Substitutions in a minibinder against an HPt domain-containing protein

The surface covered by the binder was a mostly helical face of an HPt domain-containing protein from Desulfovibrionaceae. It ran from an acidic loop, across a hydrophobic patch bordered by glutamates, to a stretch where small side chains lay among arginines. The binder, a 71-residue miniprotein, laid its first helix along this face.

Target sequence: MSEHSPDCIDIPRLRQRFDDDEALLAEIFEVFTKETPIRRASIEAALADGDLERLTGLAHSLKGVAATLLAEPLRQAAQTLEKAARAGDEPAVRAAVGPVLDLLERTMACLP

Starting binder sequence: SVKRVLVRIFMHAAAIVDPFSNLVAIAKKEGIDYEAVRFYAGQVRENLDTIGKLLKELEVAIPEEEAEAGQ

The two are predicted to dock like this:
């Protein structure tokens, strides 16, 4: 067992947080899933344009969504991207985008 | 509950950010991709409509939860 649930979402803890309200969880997962391709496209476009202010806002929003989902690896990747973009650190931004995009896909794949 | 309604509002509000930023980017370019505008504006409208309904649910949920907490 080389990987644990921290690689995407802590589903058992998320269920406990919301008292096993399956309708609420289904809505949260549906919104995230529907939004993911738009988030990927937005991040890629902002990076291609060199628009660090836009990347900061996109990363900040994603950090909040990941926190709500208890998707800690994604939240950390989004925080790293946000900090790099806010600081104007273009090499750090380029290094941080790949992990964000990878974890977006992995997190979506972890949804029940 | 009030907490659950707030979480739903947050998720839909967060879902507006990316489509709205795409509309702004489209406005800065020469030539308008009208299909993209319809798509992203539709996403914004859908989420705003849901938030509007949730805000009405919040107005009902607050007094109900206050009454239960007083017991």
């Amino acid at each position: 067992m080389s990987e644990h649930s921290p690689d995407c979402i802590d589903i058992p803890r998320l269920r406990q947080r919301f008292d096993d309200d399956e309708a609420l969880l289904a809505e949260i997962f549906e919104v995230f899933t529907k939004e993911t391709p738009i988030r990927r496209a937005s991040i890629e476009a902002a990076l291609a344009d060199g628009d660090l202010e836009r990347l900061t806002g996109l990363a900040h929003s994603l950090k909040g969504v990941a926190a709500t989902l208890l998707a800690e690896p994604l939240r950390q990747a989004a925080q790293t991207l946000e900090k790099a973009a806010r600081a104007g650190d273009e090499p750090a931004v380029r290094a941080a985008v790949g992990p964000v995009l990878d974890l977006l896909e992995r997190t979506m794949a972890c949804l029940p | 509950s009030v907490k659950r309604v707030l979480v739903r509002i947050f998720m839909h509000a967060a879902a507006i950010v990316d489509p709205f930023s795409n509309l702004v980017a489209i406005a800065k370019k020469e030539g308008i991709d009208y299909e993209a505008v319809r798509f992203y504006a539709g996403q914004v409208r859908e989420n705003l409509d849901t938030i509007g309904k949730l805000l009405k649910e919040l107005e009902v949920a607050i007094p109900e939860e206050e009454a239960e907490a007083g017991q």

All structures were modelled, and computation rather than experiment decided whether a substitution strengthened binding, weakened it or left it alone. Each round modified the best design so far and was compared with it.

Round 1 tested R4L/H12I. Binder R4 formed salt bridges with target D19 and D21, hydrogen-bonded to the F18 backbone and rested on L24, while binder H12 hydrogen-bonded to E27 and touched V31. The variant scored below the starting design. It could not be placed reliably on the target, but removing polar partners of three acidic residues was a plausible cause.

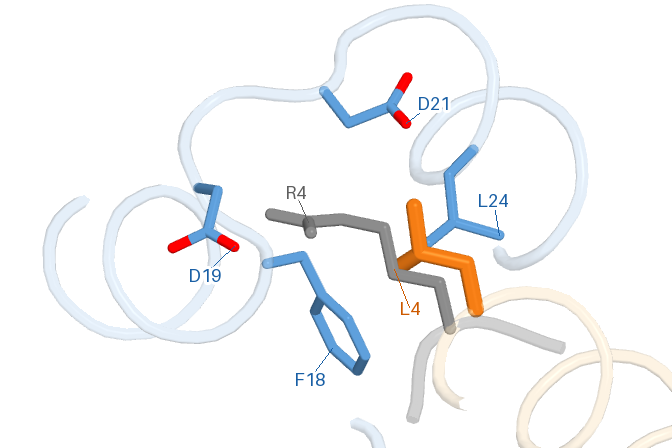
R4L beside target F18, D19, D21 and L24, with the old side chain gray, the new one orange and target residues blue. Dashes in these pictures mark polar contacts in a single prediction; some don't hold up in repeat predictions, and the text doesn't count them.

In round 2, S21E replaced a binder serine that hydrogen-bonded to target R54. The predicted effect was negative. No trustworthy binding mode emerged; although glutamate can pair with arginine, it may have been too long for this site.

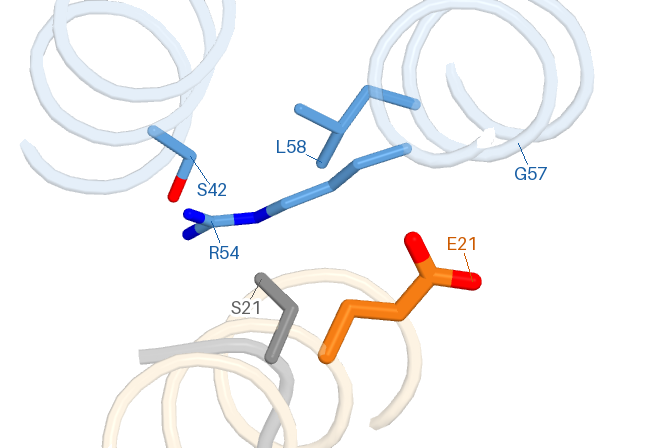
S21E with target S42, R54, G57 and L58.

Round 3 introduced M11I/D18A. Binder M11 lay against target I28, V31 and T68. Binder D18 formed a salt bridge with R39 and touched S42 and L58, close to the like charge of E35. The pair was expected to enhance affinity greatly and was carried forward. I11 kept the methionine's partners, while A18 met I38 and R39 and made a backbone hydrogen bond to S42. Relief of repulsion from E35 may have outweighed the lost salt bridge, although this round alone could not separate the substitutions.

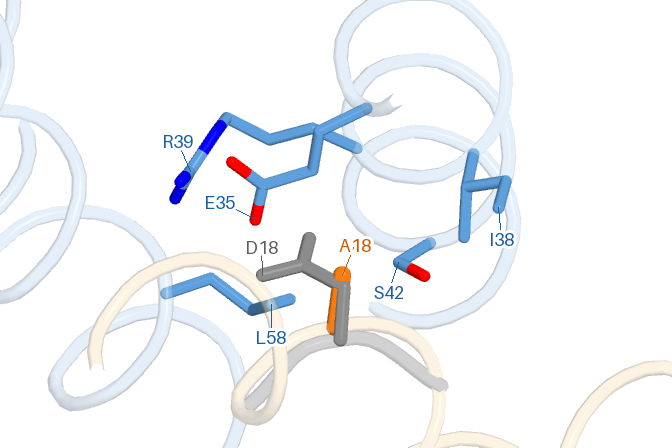
D18A among target E35, I38, R39, S42 and L58.

In round 4, F10W/A18R enlarged binder F10, which covered target G64 and V65, and the alanine next to I38 and R39. This variant scored far below the best design so far. Its position on the target was uncertain, so crowding by either larger side chain remained only a possible explanation.

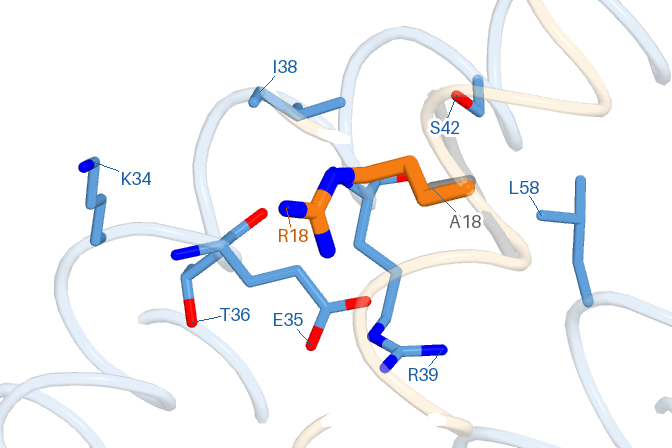
A18R, laid onto the earlier design's pose, with target K34, E35, T36, I38, R39, S42 and L58.

Round 5 applied I11M/S21D to the binder isoleucine facing target I28, V31 and T68 and the serine bonded to R54. Predicted binding was about the same, and neither substitution was kept. M11 additionally reached V65, whereas binder D21 touched R54 without a hydrogen bond, and hydrogen bonds elsewhere were lost. Both changes may have been tolerated, or their effects may have cancelled.

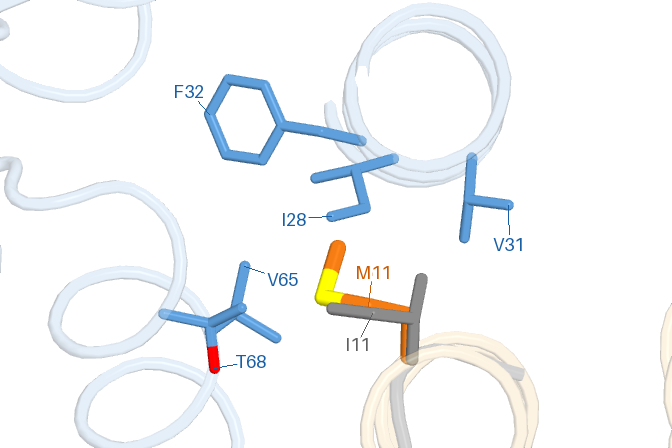
I11M with target I28, V31, F32, V65 and T68.

Round 6 made the single substitution R4K, where the binder arginine engaged target D19, D21, L24 and the F18 backbone. The predicted effect was positive, and the lysine was retained. K4 preserved both salt bridges and the L24 contact but gave up the hydrogen bond to F18. Charge therefore seemed to matter more than that bond, though the contacts did not explain why lysine did better.

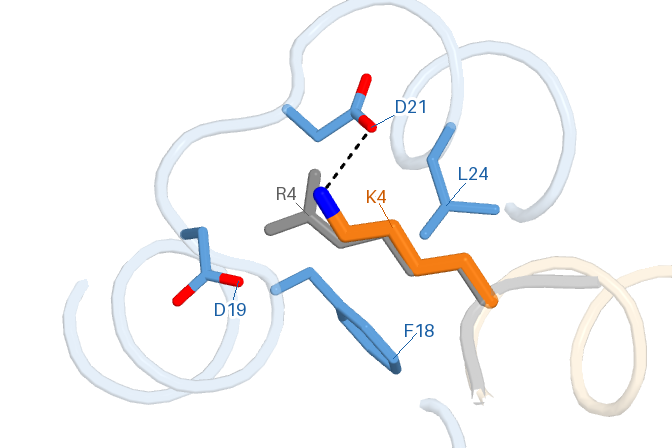
R4K beside target F18, D19, D21 and L24.

In round 7, K4A shortened the binder side chain that paired with target D19 and D21 and leaned on L24. The change was expected to reduce affinity. Alanine only grazed D21 and L24, and the missing salt bridges probably accounted for the decline.

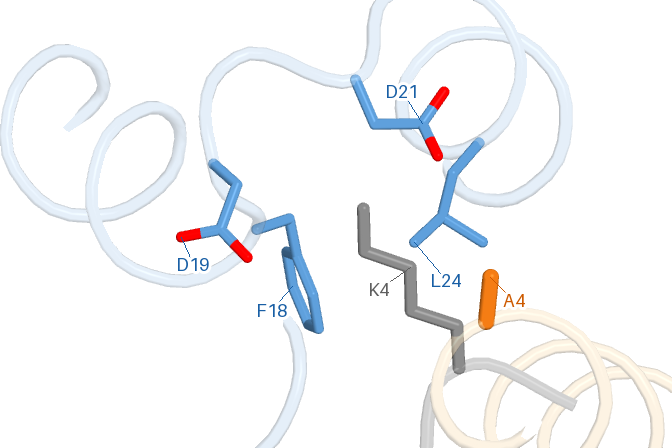
K4A beside target F18, D19, D21 and L24.

Round 8 tested A14Y/Y40M. Binder A14 made a backbone hydrogen bond to target R39, and Y40, on the binder's second helix, touched I38. The variant scored below the best design so far. Both interactions survived, and Y14 spread over S61, G64 and V65, while binder F10 exchanged V65 for T68. The two rings may have competed for one patch, but a cost from M40 could not be excluded.

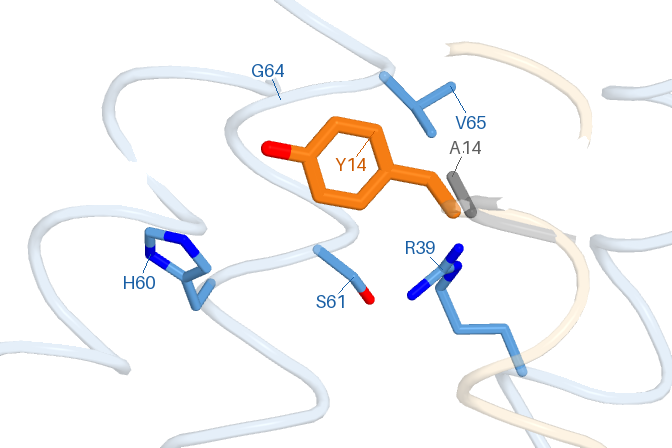
A14Y with target R39, H60, S61, G64 and V65.

In round 9, K4F/A25P replaced the binder lysine at the acidic loop and a first-helix alanine that scarcely reached target R54. The predicted effect was negative. F4 lay against F18, D19 and L24 without salt bridges, P25 remained peripheral, and binder N22 lost its hydrogen bond to R54. The lost charge, the tendency of proline to disturb a helix, or both could have been responsible.

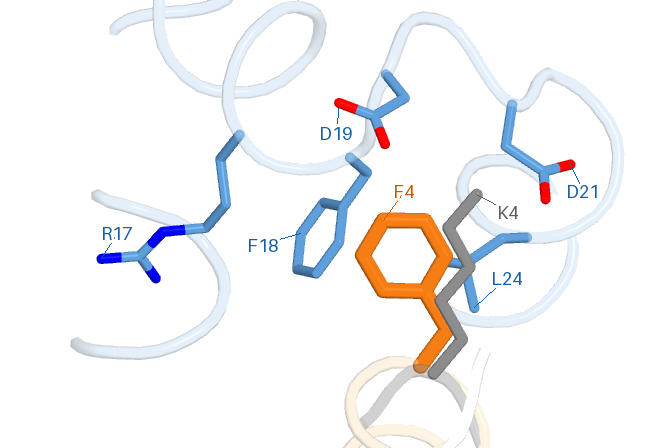
K4F with target R17, F18, D19, D21 and L24.

Round 10 introduced N22L at a binder asparagine that hydrogen-bonded to target S42 and R54. It scored above the best design so far and took its place. L22 settled against A41 and S42, binder S21 gained contact with L58, and binder K28 and K29 formed salt bridges with target D51 and D49, respectively. The benefit may have come from this end of the helix seating differently, as much as from the leucine's own contacts.

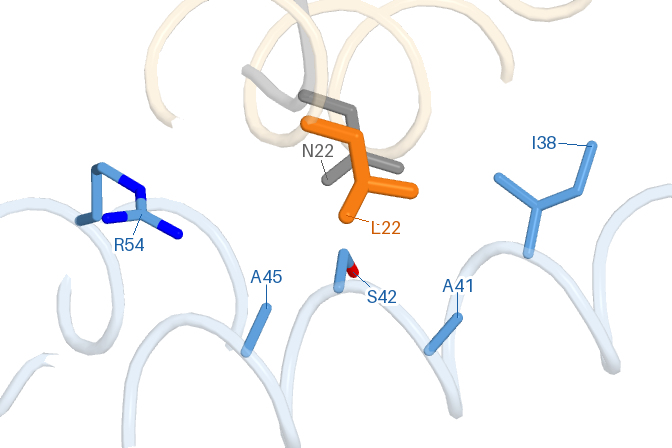
N22L among target I38, A41, S42, A45 and R54.

Round 11 examined A15H, at a binder alanine that only brushed target V31, E35 and R39. A large reduction in affinity was predicted. H15 pressed against V31 and E35, and binder I11 lost a contact with E27. These changes did not clearly explain so large an effect, although the ring may have been too bulky for the space.

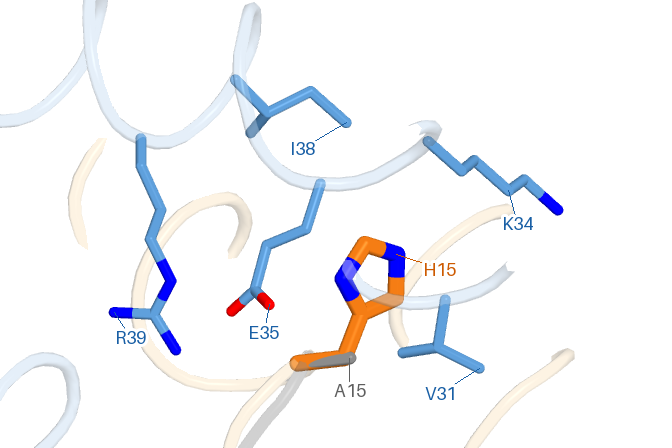
A15H with target V31, K34, E35, I38 and R39.

In round 12, Y40N removed the binder ring resting on target I38. The predicted effect was neutral, and tyrosine stayed. N40 hardly reached I38, suggesting that close contact from this position contributed little.

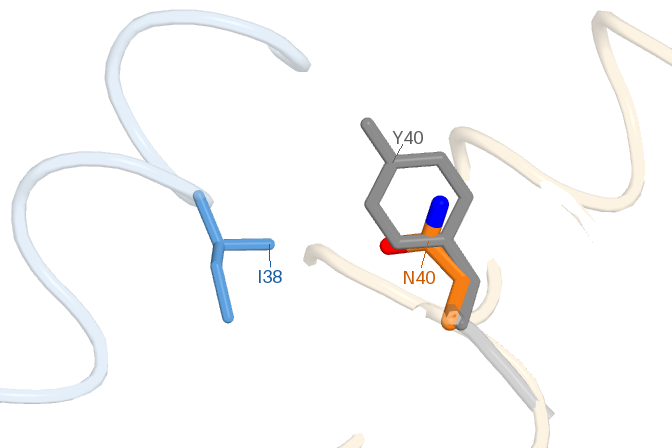
Y40N beside target I38.

Round 13 tested I11M alone, at a binder isoleucine that by then touched target E27 and I28. The variant scored about level with the best design so far and was not adopted. Methionine contacted I28, V31 and T68, so either hydrophobic side chain appeared adequate. This pointed to D18A as the likely main source of the gain in round 3.

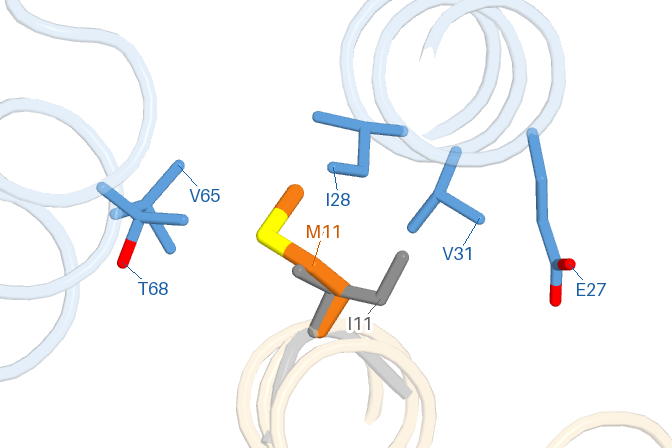
I11M with target E27, I28, V31, V65 and T68.

In round 14, V17W/S21W replaced binder V17, which sat on target S61, and S21, which hydrogen-bonded to R54 and touched L58. The predicted effect was strongly negative. W17 covered G57, L58 and S61 and W21 lay against R54, but the serine's hydrogen bond and the salt bridges from binder K28 and K29 disappeared. One or both rings may have levered this end of the helix away.

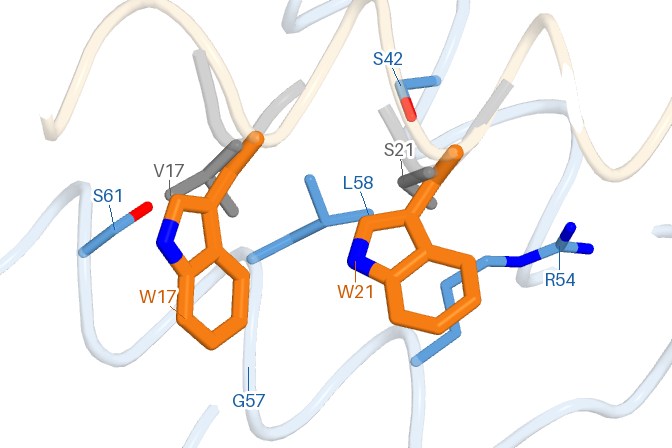
V17W/S21W with target S42, R54, G57, L58 and S61.

Round 15 applied F10S/L22D to the binder ring over target G64 and V65 and the leucine against A41 and S42. Affinity was expected to stay about the same, and the pair was not carried forward. S10 made no lasting contact, whereas D22 hydrogen-bonded to S42 and formed a salt bridge with R54; the bridge from binder K28 to D51 was lost. Either the ring mattered little or the new polar interactions offset its removal.

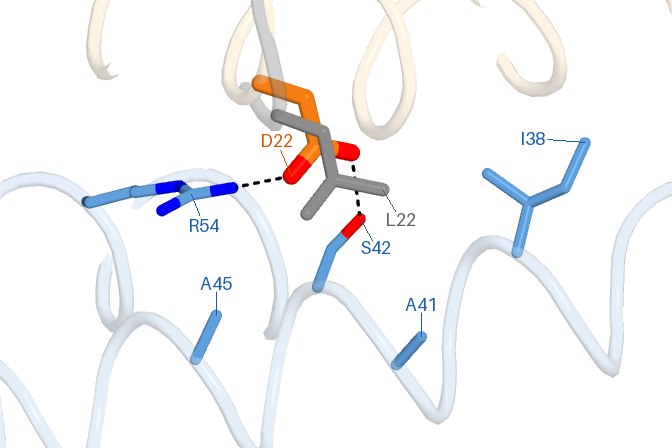
L22D among target I38, A41, S42, A45 and R54.

In round 16, H12V replaced the binder histidine that hydrogen-bonded to target E27. The variant scored far below the best design so far. Valine found no stable partner on the target, and binder K4 lost its salt bridge with D19. The histidine's bond probably helped hold the helix in position, and its removal may also have contributed to the result of round 1.

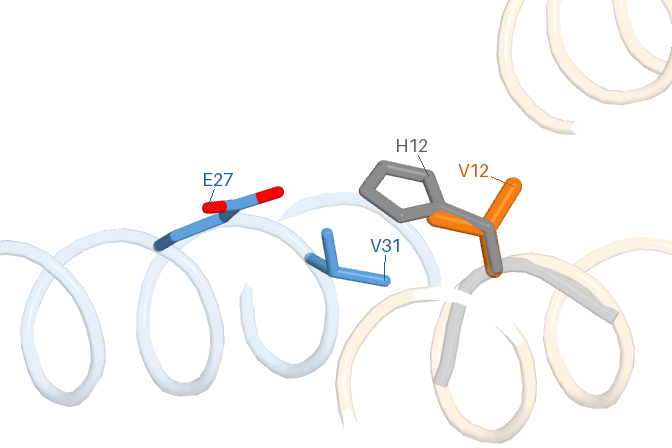
H12V beside target E27 and V31.

The best design overall was that of round 10, which carried R4K/M11I/D18A/N22L. It scored far above the starting design, and its interface was predicted with confidence.

Final binder sequence: SVKKVLVRIFIHAAAIVAPFSLLVAIAKKEGIDYEAVRFYAGQVRENLDTIGKLLKELEVAIPEEEAEAGQ

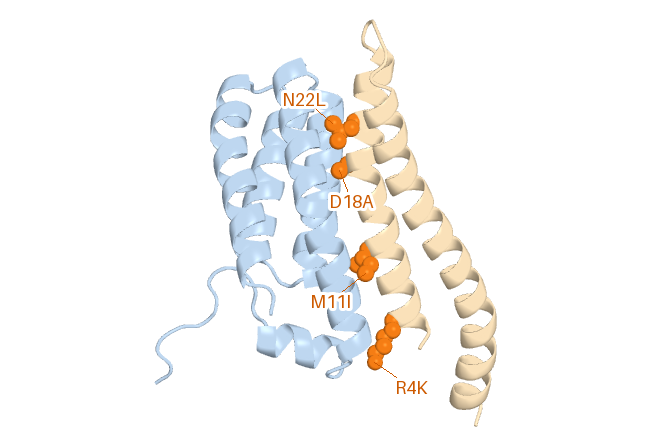
The whole final complex, with the target pale blue, the binder pale orange and side chains that differ from the start as orange spheres.

Taken together, the predictions favored a binder whose first helix met the target's acidic residues with suitable polar partners: a positive charge at position 4, preferably lysine, for target D19 and D21, and histidine at position 12 for E27. Isoleucine or methionine at position 11 served the hydrophobic patch around target I28. Leucine was preferred to asparagine at position 22, although aspartate was tolerated alongside F10S, and the ring at position 40 appeared dispensable.

Along the middle of the helix, the predictions favored small side chains: alanine at binder positions 14, 15 and 18, valine at 17 and serine at 21, although only 15 and 21 were tested singly. They argued against adding bulk along this stretch, placing a negative charge near target E35, and exchanging the polar side chains at binder positions 4 and 12 for hydrophobic ones.